# Side-chain choices in a minibinder for a cyanobacterial ATPase

The target was an ATPase from Cyanobacteriota, and the sequence used may represent just one domain. The binding site lay on a mostly helical surface near its C-terminus, where aromatic and aliphatic side chains sat among acidic ones.

Target sequence: MESMDDLLAQLKAEYEQKDAGVQPQEKPLFQEQPLNSPLTDPPTSESPAKIPDWVSTAQDRELAEMRTEFDKKDQEDALKQQQELEAEQKRVQQQKQREREALTQQATEWLKKLSPNSAEGLWFEEFSDSYPSKLEAAIDYLQALKETQS

Starting minibinder, 91 residues: SLEGVVRVLEEFLLVAEYKETRDGAREAIAIINRAINGGKREERQAIKELYALSDELMRNARETKNPIAKKEWIYVAIITLIAIFTLEAMQ

This is the structural model for those sequences.
């Protein structure tokens, strides 16, 4: 298990997200169909020779119906996948909010116990000058402390 | 624990963007490792050195205008303070 490999994979994912955000889709939409429709004779039962008009018409309609069903299925799968991503993002955001609320409670209690005359209290006063409030400084401190303990 | 502090600083070295903040973390790691591998004399010396480093880290954080670098300076300063408090509790 190489931590360097993990870092490279993370960087690649970040670049792909940024490229997707720029969205080269402003390119012609037809690039999403680089495959010309006529080459989608997917059953490949088509011979190169022409076929009678009545067979060709019925076959064209059946192929169009199959393509419509595949397109609908693909749209439904894409929508479901997007809904799953949105649900996951919401779940992660809710968990992050709950963790912040728990840290806020812990920080509030920690600040009550902190002796202003102790070495820790004196250092915390100087450290908290970099923060908008002592509570926010305490939250960051306790988060880091938790990380050093795991 | 001092070992946990070193581990967190080592993880920081893998992801930090700025060389100067990595250099600060490396210095903290070196000081802490000397305390881990030494006795009470080395622990007291490490406390002194970590206080001096903490002052430098906090000054750099206040003076830095780049918000990402500022976060890195602050993070190293927090971890350094945790090391100081851990060492003082061991006294």
């Amino acid at each position: 298990m190489e931590s360097m490999d993990d870092l490279l994979a993370q960087l690649k994912a970040e670049y792909e997200q940024k490229d997707a955000g720029v969205q080269p889709q402003e390119k012609p939409l037809f690039q999403e169909q680089p495959l010309n429709s006529p080459l989608t004779d997917p059953p490949t039962s088509e011979s190169p020779a022409k076929i009678p008009d009545w067979v060709s018409t019925a076959q064209d309609r059946e192929l169009a119906e199959m393509r419509t069903e595949f397109d609908k299925k693909d749209q439904e799968d894409a929508l479901k996948q997007q809904q799953e991503l949105e649900a996951e993002q919401k779940r992660v955001q809710q968990q992050k909010q709950r963790e912040r609320e728990a840290l806020t409670q812990q920080a509030t209690e920690w600040l009550k116990k902190l002796s202003p005359n102790s070495a820790e209290g004196l250092w915390f006063e100087e450290f908290s000058d970099s923060y908008p409030s002592k509570l926010e400084a305490a939250i960051d401190y306790l988060q880091a402390l938790k990380e050093t303990q795991s | 624990s001092l070992e946990g502090v070193v581990r967190v600083l080592e993880e920081f070295l893998l992801v930090a963007e700025y060389k100067e903040t990595r250099d600060g973390a490396r210095e903290a790691i070196a000081i802490i490792n000397r305390a881990i591998n030494g006795g009470k004399r080395e622990e007291r010396q490490a406390i002194k050195e970590l206080y001096a480093l903490s002052d430098e880290l906090m000054r750099n954080a206040r003076e830095t205008k780049n918000p990402i670098a500022k976060k890195e300076w602050i993070y190293v300063a927090i971890i350094t303070l945790i090391a100081i408090f851990t060492l003082e509790a061991m006294q």

All structures and binding outcomes described here were computed by a predictive model, and none was measured.

In the starting complex, binder helix 3 lay against target W123, E126 and F127. Helix 4 shared that aromatic surface and also reached E120, Y131, D140, Y141, A144, L145 and E147, while helix 1 met the end of the target at E147, T148 and S150. Each trial placed one or two binder mutations in the reference, meaning the best design up to that point, beginning with the starting sequence.

Trial 1. I78→R replaced a helix 4 isoleucine that rested against target F127, D140 and Y141. The binder with I78→R was predicted to be a far weaker hit than the reference. It could not be placed reliably on the target, so its contacts were unknown. A long, charged side chain probably fitted poorly between the aromatic rings, even with an aspartate nearby.

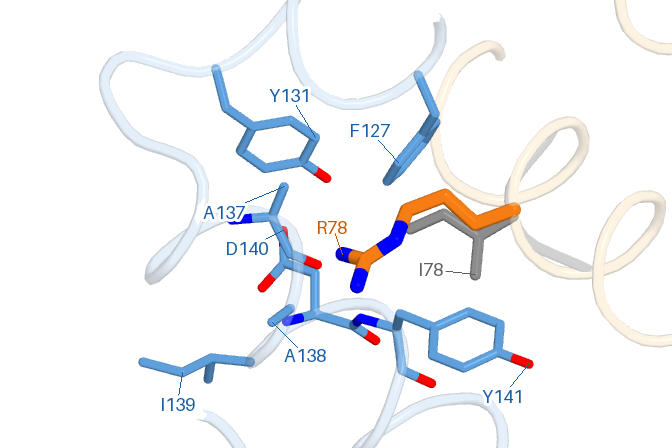
I78→R overlaid on the reference pose near target F127, D140 and Y141, with the old side chain gray, the new one orange and target residues blue. The close-ups each come from a single predicted structure, whose polar contacts are dashed; the text counts only contacts that most of the models share.

Trial 2. I74→N changed a helix 4 residue that leaned on target Y131. In the prediction, this mutation seemed favorable to binding. The asparagine kept the Y131 contact, reached target F127 and hydrogen-bonded to S130. An amide may have suited this partly polar spot because it could both lie against the rings and pair with the serine. The variant became the reference.

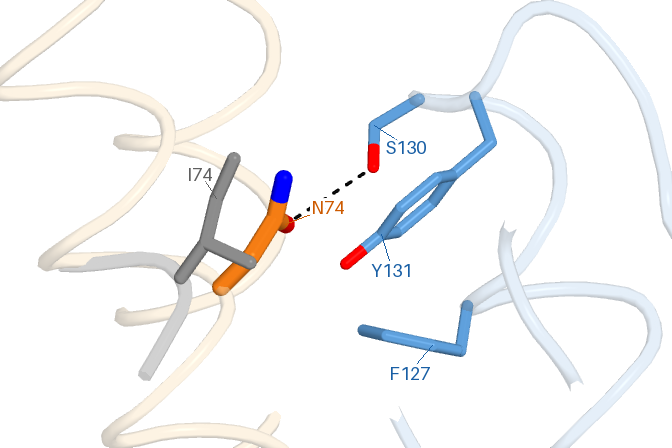
I74→N beside target F127, S130 and Y131.

Trial 3. Y51→E altered a helix 3 tyrosine that, in the new reference, only grazed target A119. It produced no net change in predicted binding and was not kept. The glutamate found no lasting partner. Although Y51 had engaged target W123 in the starting design, it apparently contributed little by this stage.

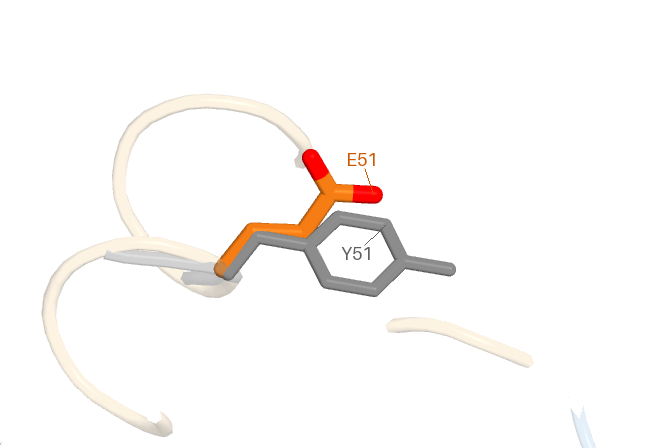
Y51→E, with no target residue near enough to be drawn.

Trial 4. F85→K exchanged a helix 4 ring that lay against target E120. Set against the reference, the variant was modelled as an equivalent binder and was not adopted. The lysine stayed against E120, formed a salt bridge with it and hydrogen-bonded to target Y141. Binder Y75 gained contact with target A144, while binder I82 lost Y141. The cost of stripping water from charged groups may have offset the new polar bonds.

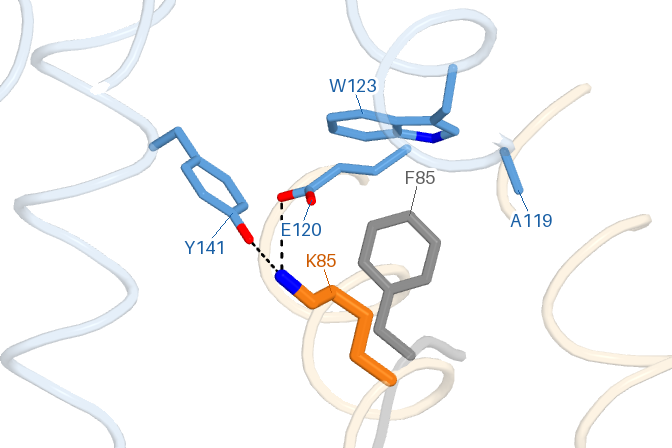
F85→K among target A119, E120, W123 and Y141.

Trial 5. G4→Y added a ring to helix 1, where glycine had only brushed target T148. This binder was predicted to be a comparable hit to the reference, which was retained. The tyrosine lay against T148 and hydrogen-bonded to the target backbone at E147, and binder R62 reached target D129. However, binder V5, V8 and I82 lost their respective contacts with target T148, E147 and Y141, so gains and losses plausibly cancelled.

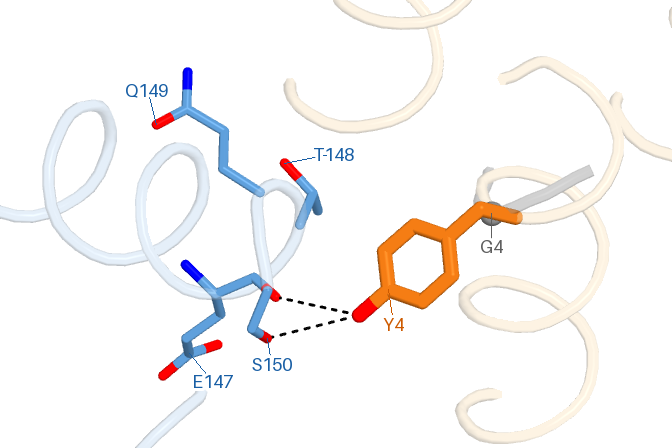
G4→Y near target E147, T148, Q149 and S150.

Trial 6. V8→Y enlarged a helix 1 residue nestled against target E147 and T148. Placed in the reference, it appeared unfavorable to computed binding and was dropped. The tyrosine kept both contacts and added a hydrogen bond to the E147 backbone, and binder V15 met target L8. Yet binder V5 lost target T148 and binder I82 lost Y141. The ring may have shifted the helix, but similar losses were tolerated in trial 5, so the contacts did not fully explain the result.

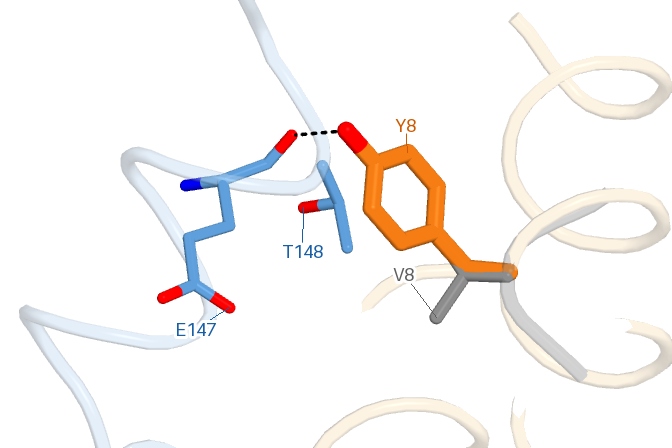
V8→Y beside target E147 and T148.

Trial 7. K70→Y replaced a helix 4 lysine in marginal contact with target S130. Introduced into the reference, it left predicted binding about the same and was not carried forward. The tyrosine hydrogen-bonded to the S130 backbone. At the edge of an interface, such a bond may simply replace one with water.

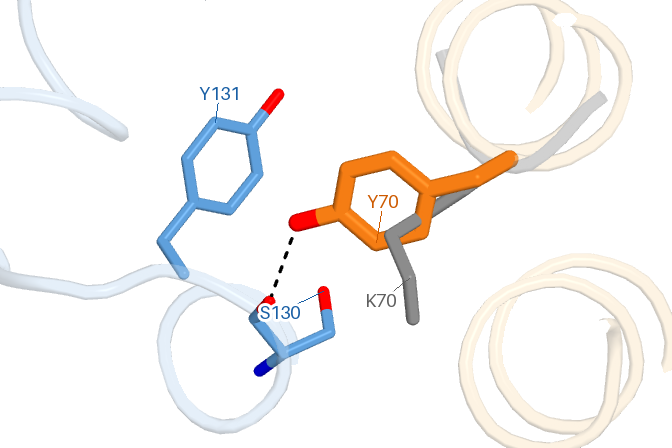
K70→Y near target S130 and Y131.

Trial 8. S54→Y + F85→N changed a helix 3 serine that skimmed target W123 and the helix 4 phenylalanine against target E120. The variant was predicted to be a weaker binder than the reference and was set aside. Y54 only grazed target F127, and N85 scarcely reached W123. Binder M58 lost target W123 and E126, and binder N74 lost F127, although binder R7 gained a hydrogen bond to target S150. Disturbed packing around the aromatic residues was a likely cause, but neither mutation was tested alone.

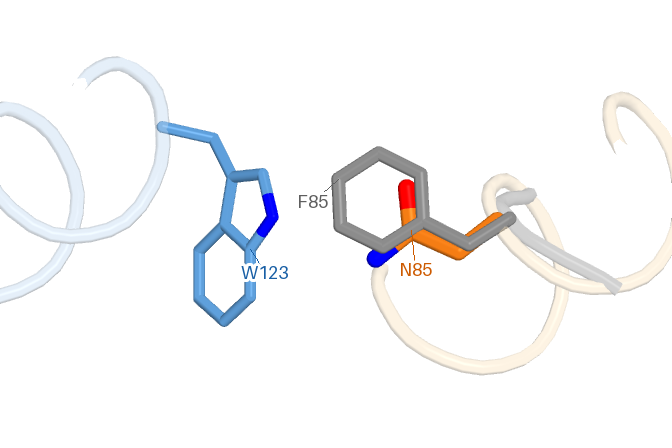
F85→N beside target W123.

Trial 9. M58→V shortened a helix 3 side chain that touched target W123, E126 and F127. The resulting binder was modelled as a comparable hit, and the reference stood. Valine kept the same partners, suggesting that a compact aliphatic group was enough here.

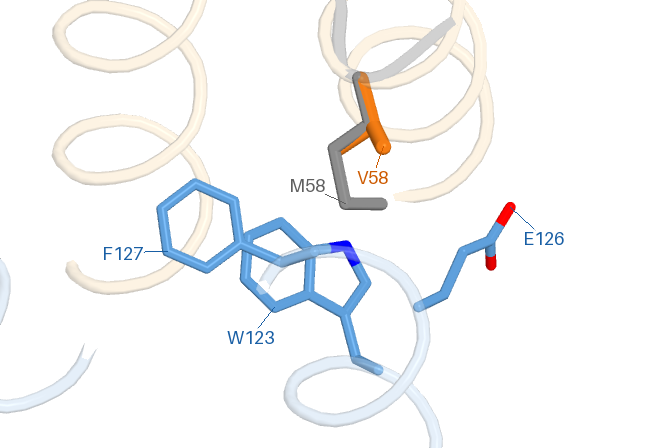
M58→V with target W123, E126 and F127.

Trial 10. M58→F put a ring in place of that same methionine, against target W123, E126 and F127. The mutation seemed unfavorable to predicted binding and was not kept. Phenylalanine retained only F127. Binder N74 lost F127, binder L81 lost target Y141, and binder F85 moved from target E120 to W123. The rigid ring probably could not settle where methionine and valine had, despite also being hydrophobic.

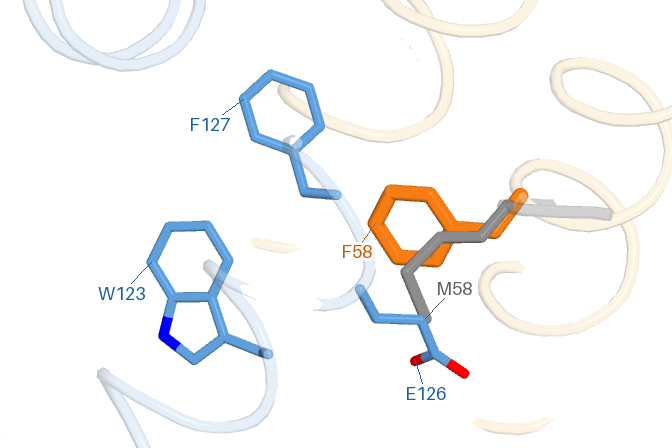
M58→F with target W123, E126 and F127.

Trial 11. M58→D made the residue facing target W123, E126 and F127 acidic. It produced a large loss in predicted binding, so methionine stayed. The aspartate made only glancing contact with F127, and binder L81 again lost target Y141. A short carboxylate likely gave up hydrophobic packing while bringing negative charge close to E126.

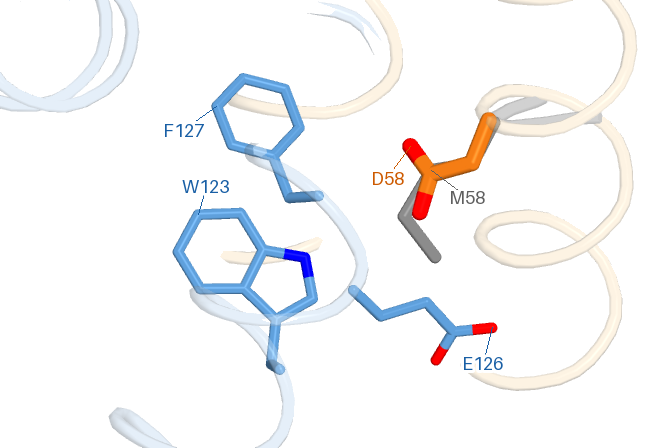
M58→D with target W123, E126 and F127.

Trial 12. A30→E + N74→Q changed a helix 2 alanine with no stable target contact and the helix 4 asparagine that touched target F127 and Y131 and hydrogen-bonded to S130. Set against the reference, the variant was computed to be a stronger binder. E30 also lacked a steady partner, whereas Q74 lay against Y131 and hydrogen-bonded to both the side chain and backbone of S130. Glutamine's longer reach was a plausible explanation, though an indirect effect of E30 could not be excluded. Both mutations entered the reference.

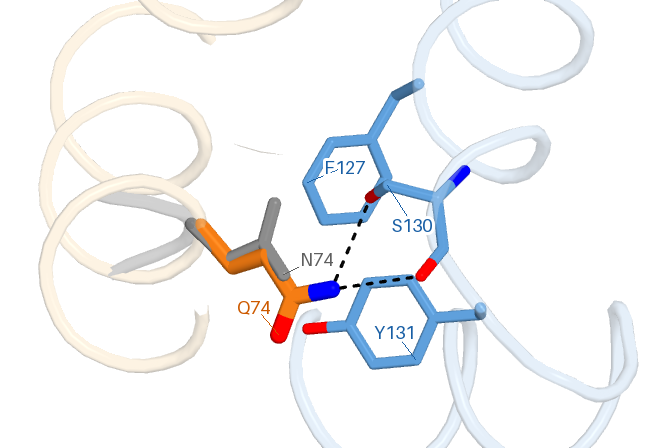
N74→Q beside target F127, S130 and Y131.

Trial 13. Q74→Y + Y75→N altered neighbors on helix 4: the glutamine engaging target S130 and Y131, and a tyrosine hydrogen-bonded to target E147. This binder was predicted to be a far weaker hit than the reference and was discarded. Y74 touched S130 and Y131 and kept the backbone bond, but lost the bond to the serine side chain. N75 had no steady partner, binder M58 lost target E126, and binder A77 lost F127. Removing polar anchors may have loosened the helix, though each mutation's share remained unknown.

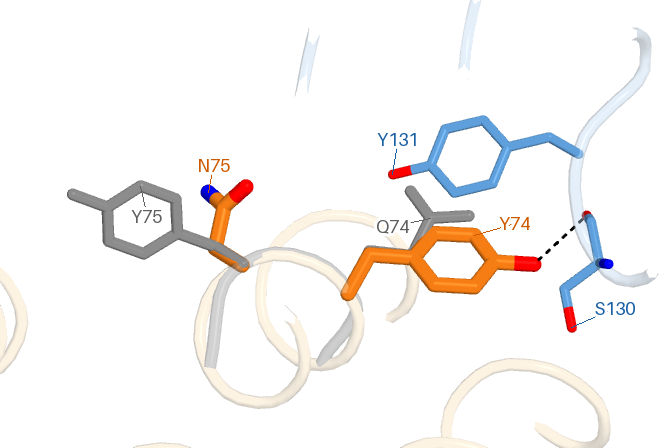
Q74→Y + Y75→N, drawn with target S130 and Y131.

Trial 14. G4→Y + I78→H replaced the helix 1 glycine that brushed target T148 and the helix 4 isoleucine seated among target F127, D140, Y141 and A144. The pair appeared strongly unfavorable to modelled binding and was not adopted. No dependable arrangement of the complex emerged. Because G4→Y alone had been neutral in an earlier reference, the flat, polar histidine was the likelier cause.

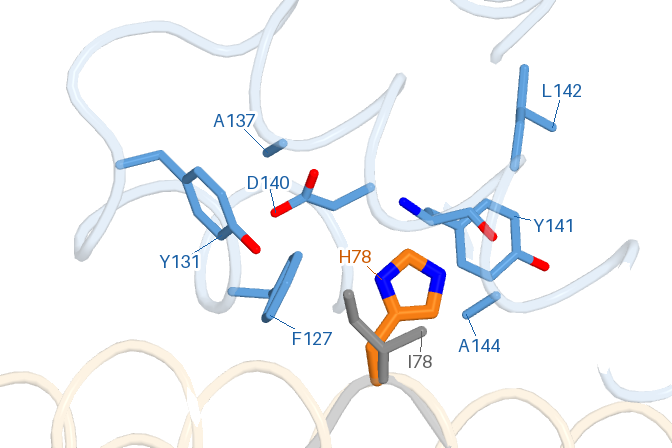
I78→H overlaid on the reference pose near target F127, D140, Y141 and A144.

Trial 15. I78→W brought a large ring to the isoleucine's place among target F127, D140, Y141 and A144. It produced a large loss in computed binding, leaving the reference unchanged. Again the binder could not be positioned with confidence. Taken with arginine and histidine, tryptophan suggested that this spot required a compact aliphatic shape.

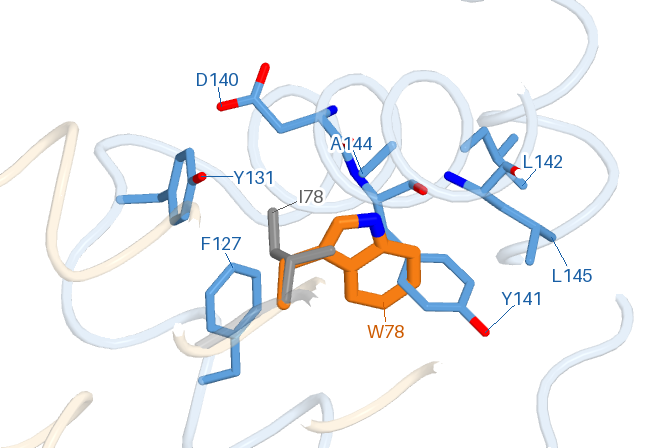
I78→W overlaid on the reference pose near target F127, D140, Y141 and A144.

Trial 16. S1→N + R7→L changed the binder's N-terminal loop residue, which grazed target T148, and a helix 1 arginine hydrogen-bonded to the target backbone at E147 and S150. The variant was predicted to bind about as well as the reference and was not kept. Neither new residue held a target contact, so the arginine's bonds to the possibly mobile chain end seemed dispensable.

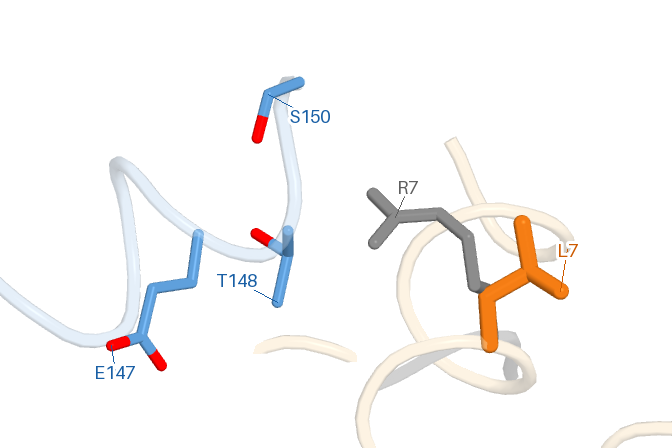
R7→L near target E147, T148 and S150.

Trial 17. R7→Y + S54→W replaced that same backbone-binding arginine and the helix 3 serine that skimmed target W123. The binder with both was modelled as a weaker hit, and the reference stood. Y7 made no lasting contact. W54 spread across target W123, E126 and F127, but binder M58, R62 and A77 lost target E126, S130 and F127, respectively. Since losing R7 had been tolerated, crowding by the tryptophan was the more plausible cause, although it was not isolated.

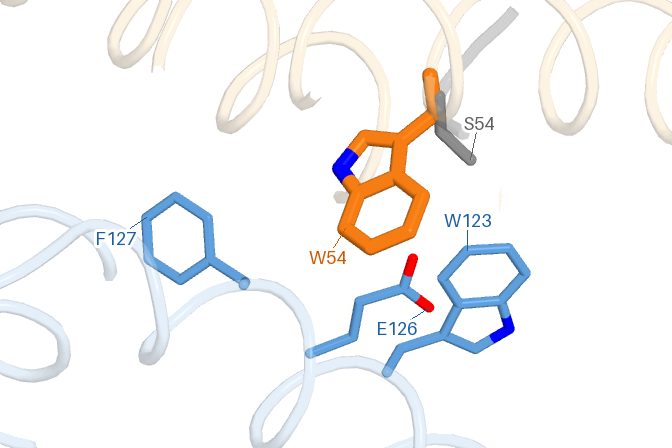
S54→W with target W123, E126 and F127.

Trial 18. L81→A trimmed a helix 4 leucine that lay against target W123 and Y141. Placed in the reference, it seemed favorable to predicted binding. Alanine kept only W123, and binder I82 lost target A144. However, binder Q74 gained packing against target F127 and a hydrogen bond to Y131, while binder F85 reached target A119. The smaller side chain may have let helix 4 settle more snugly. This variant became the reference.

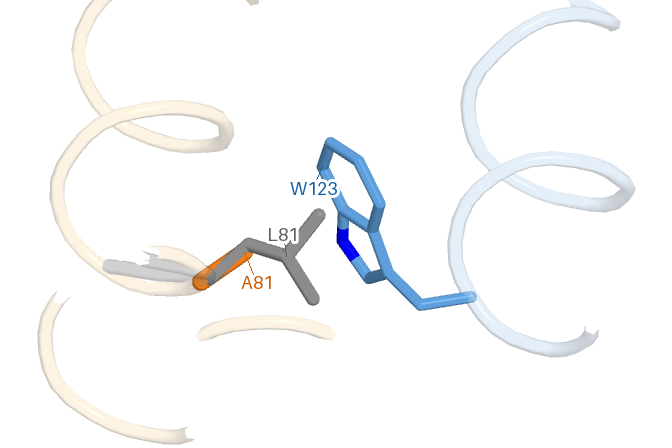
L81→A beside target W123.

The best design overall came from trial 18 and carried A30→E + I74→Q + L81→A relative to the starting sequence. Its predicted binding ranked far above that of the start, and its interface was modelled with confidence.

Final sequence: SLEGVVRVLEEFLLVAEYKETRDGAREAIEIINRAINGGKREERQAIKELYALSDELMRNARETKNPIAKKEWQYVAIITAIAIFTLEAMQ

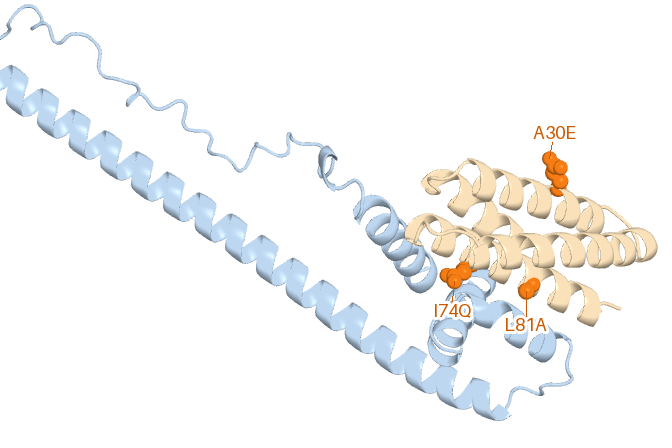
The whole final complex, with the target pale blue, the binder pale orange and side chains that differ from the start shown as orange spheres.

For this target, the predictions favored modestly sized nonpolar side chains from binder helices 3 and 4 against the aromatic surface of target W123, F127 and Y141. That meant isoleucine at binder position 78, methionine or valine at 58, and alanine over leucine at 81. Beside this core, they favored an amide at 74 that could hydrogen-bond to target S130, with glutamine ranking best in the company of binder E30. The best design also kept binder Y75 bonded to target E147 and a small valine at 8 against E147 and T148. Binder positions 1, 4, 7, 51, 70 and 85 each tolerated a substitution, and added hydrogen bonds at 4, 70 or 85 brought no predicted gain.

The predictions disfavored arginine or rings at binder position 78, aspartate or phenylalanine at 58, and tyrosine at 8. On the less direct evidence of paired mutations, they also argued against large aromatics at 54 and against replacing Q74 and Y75 together.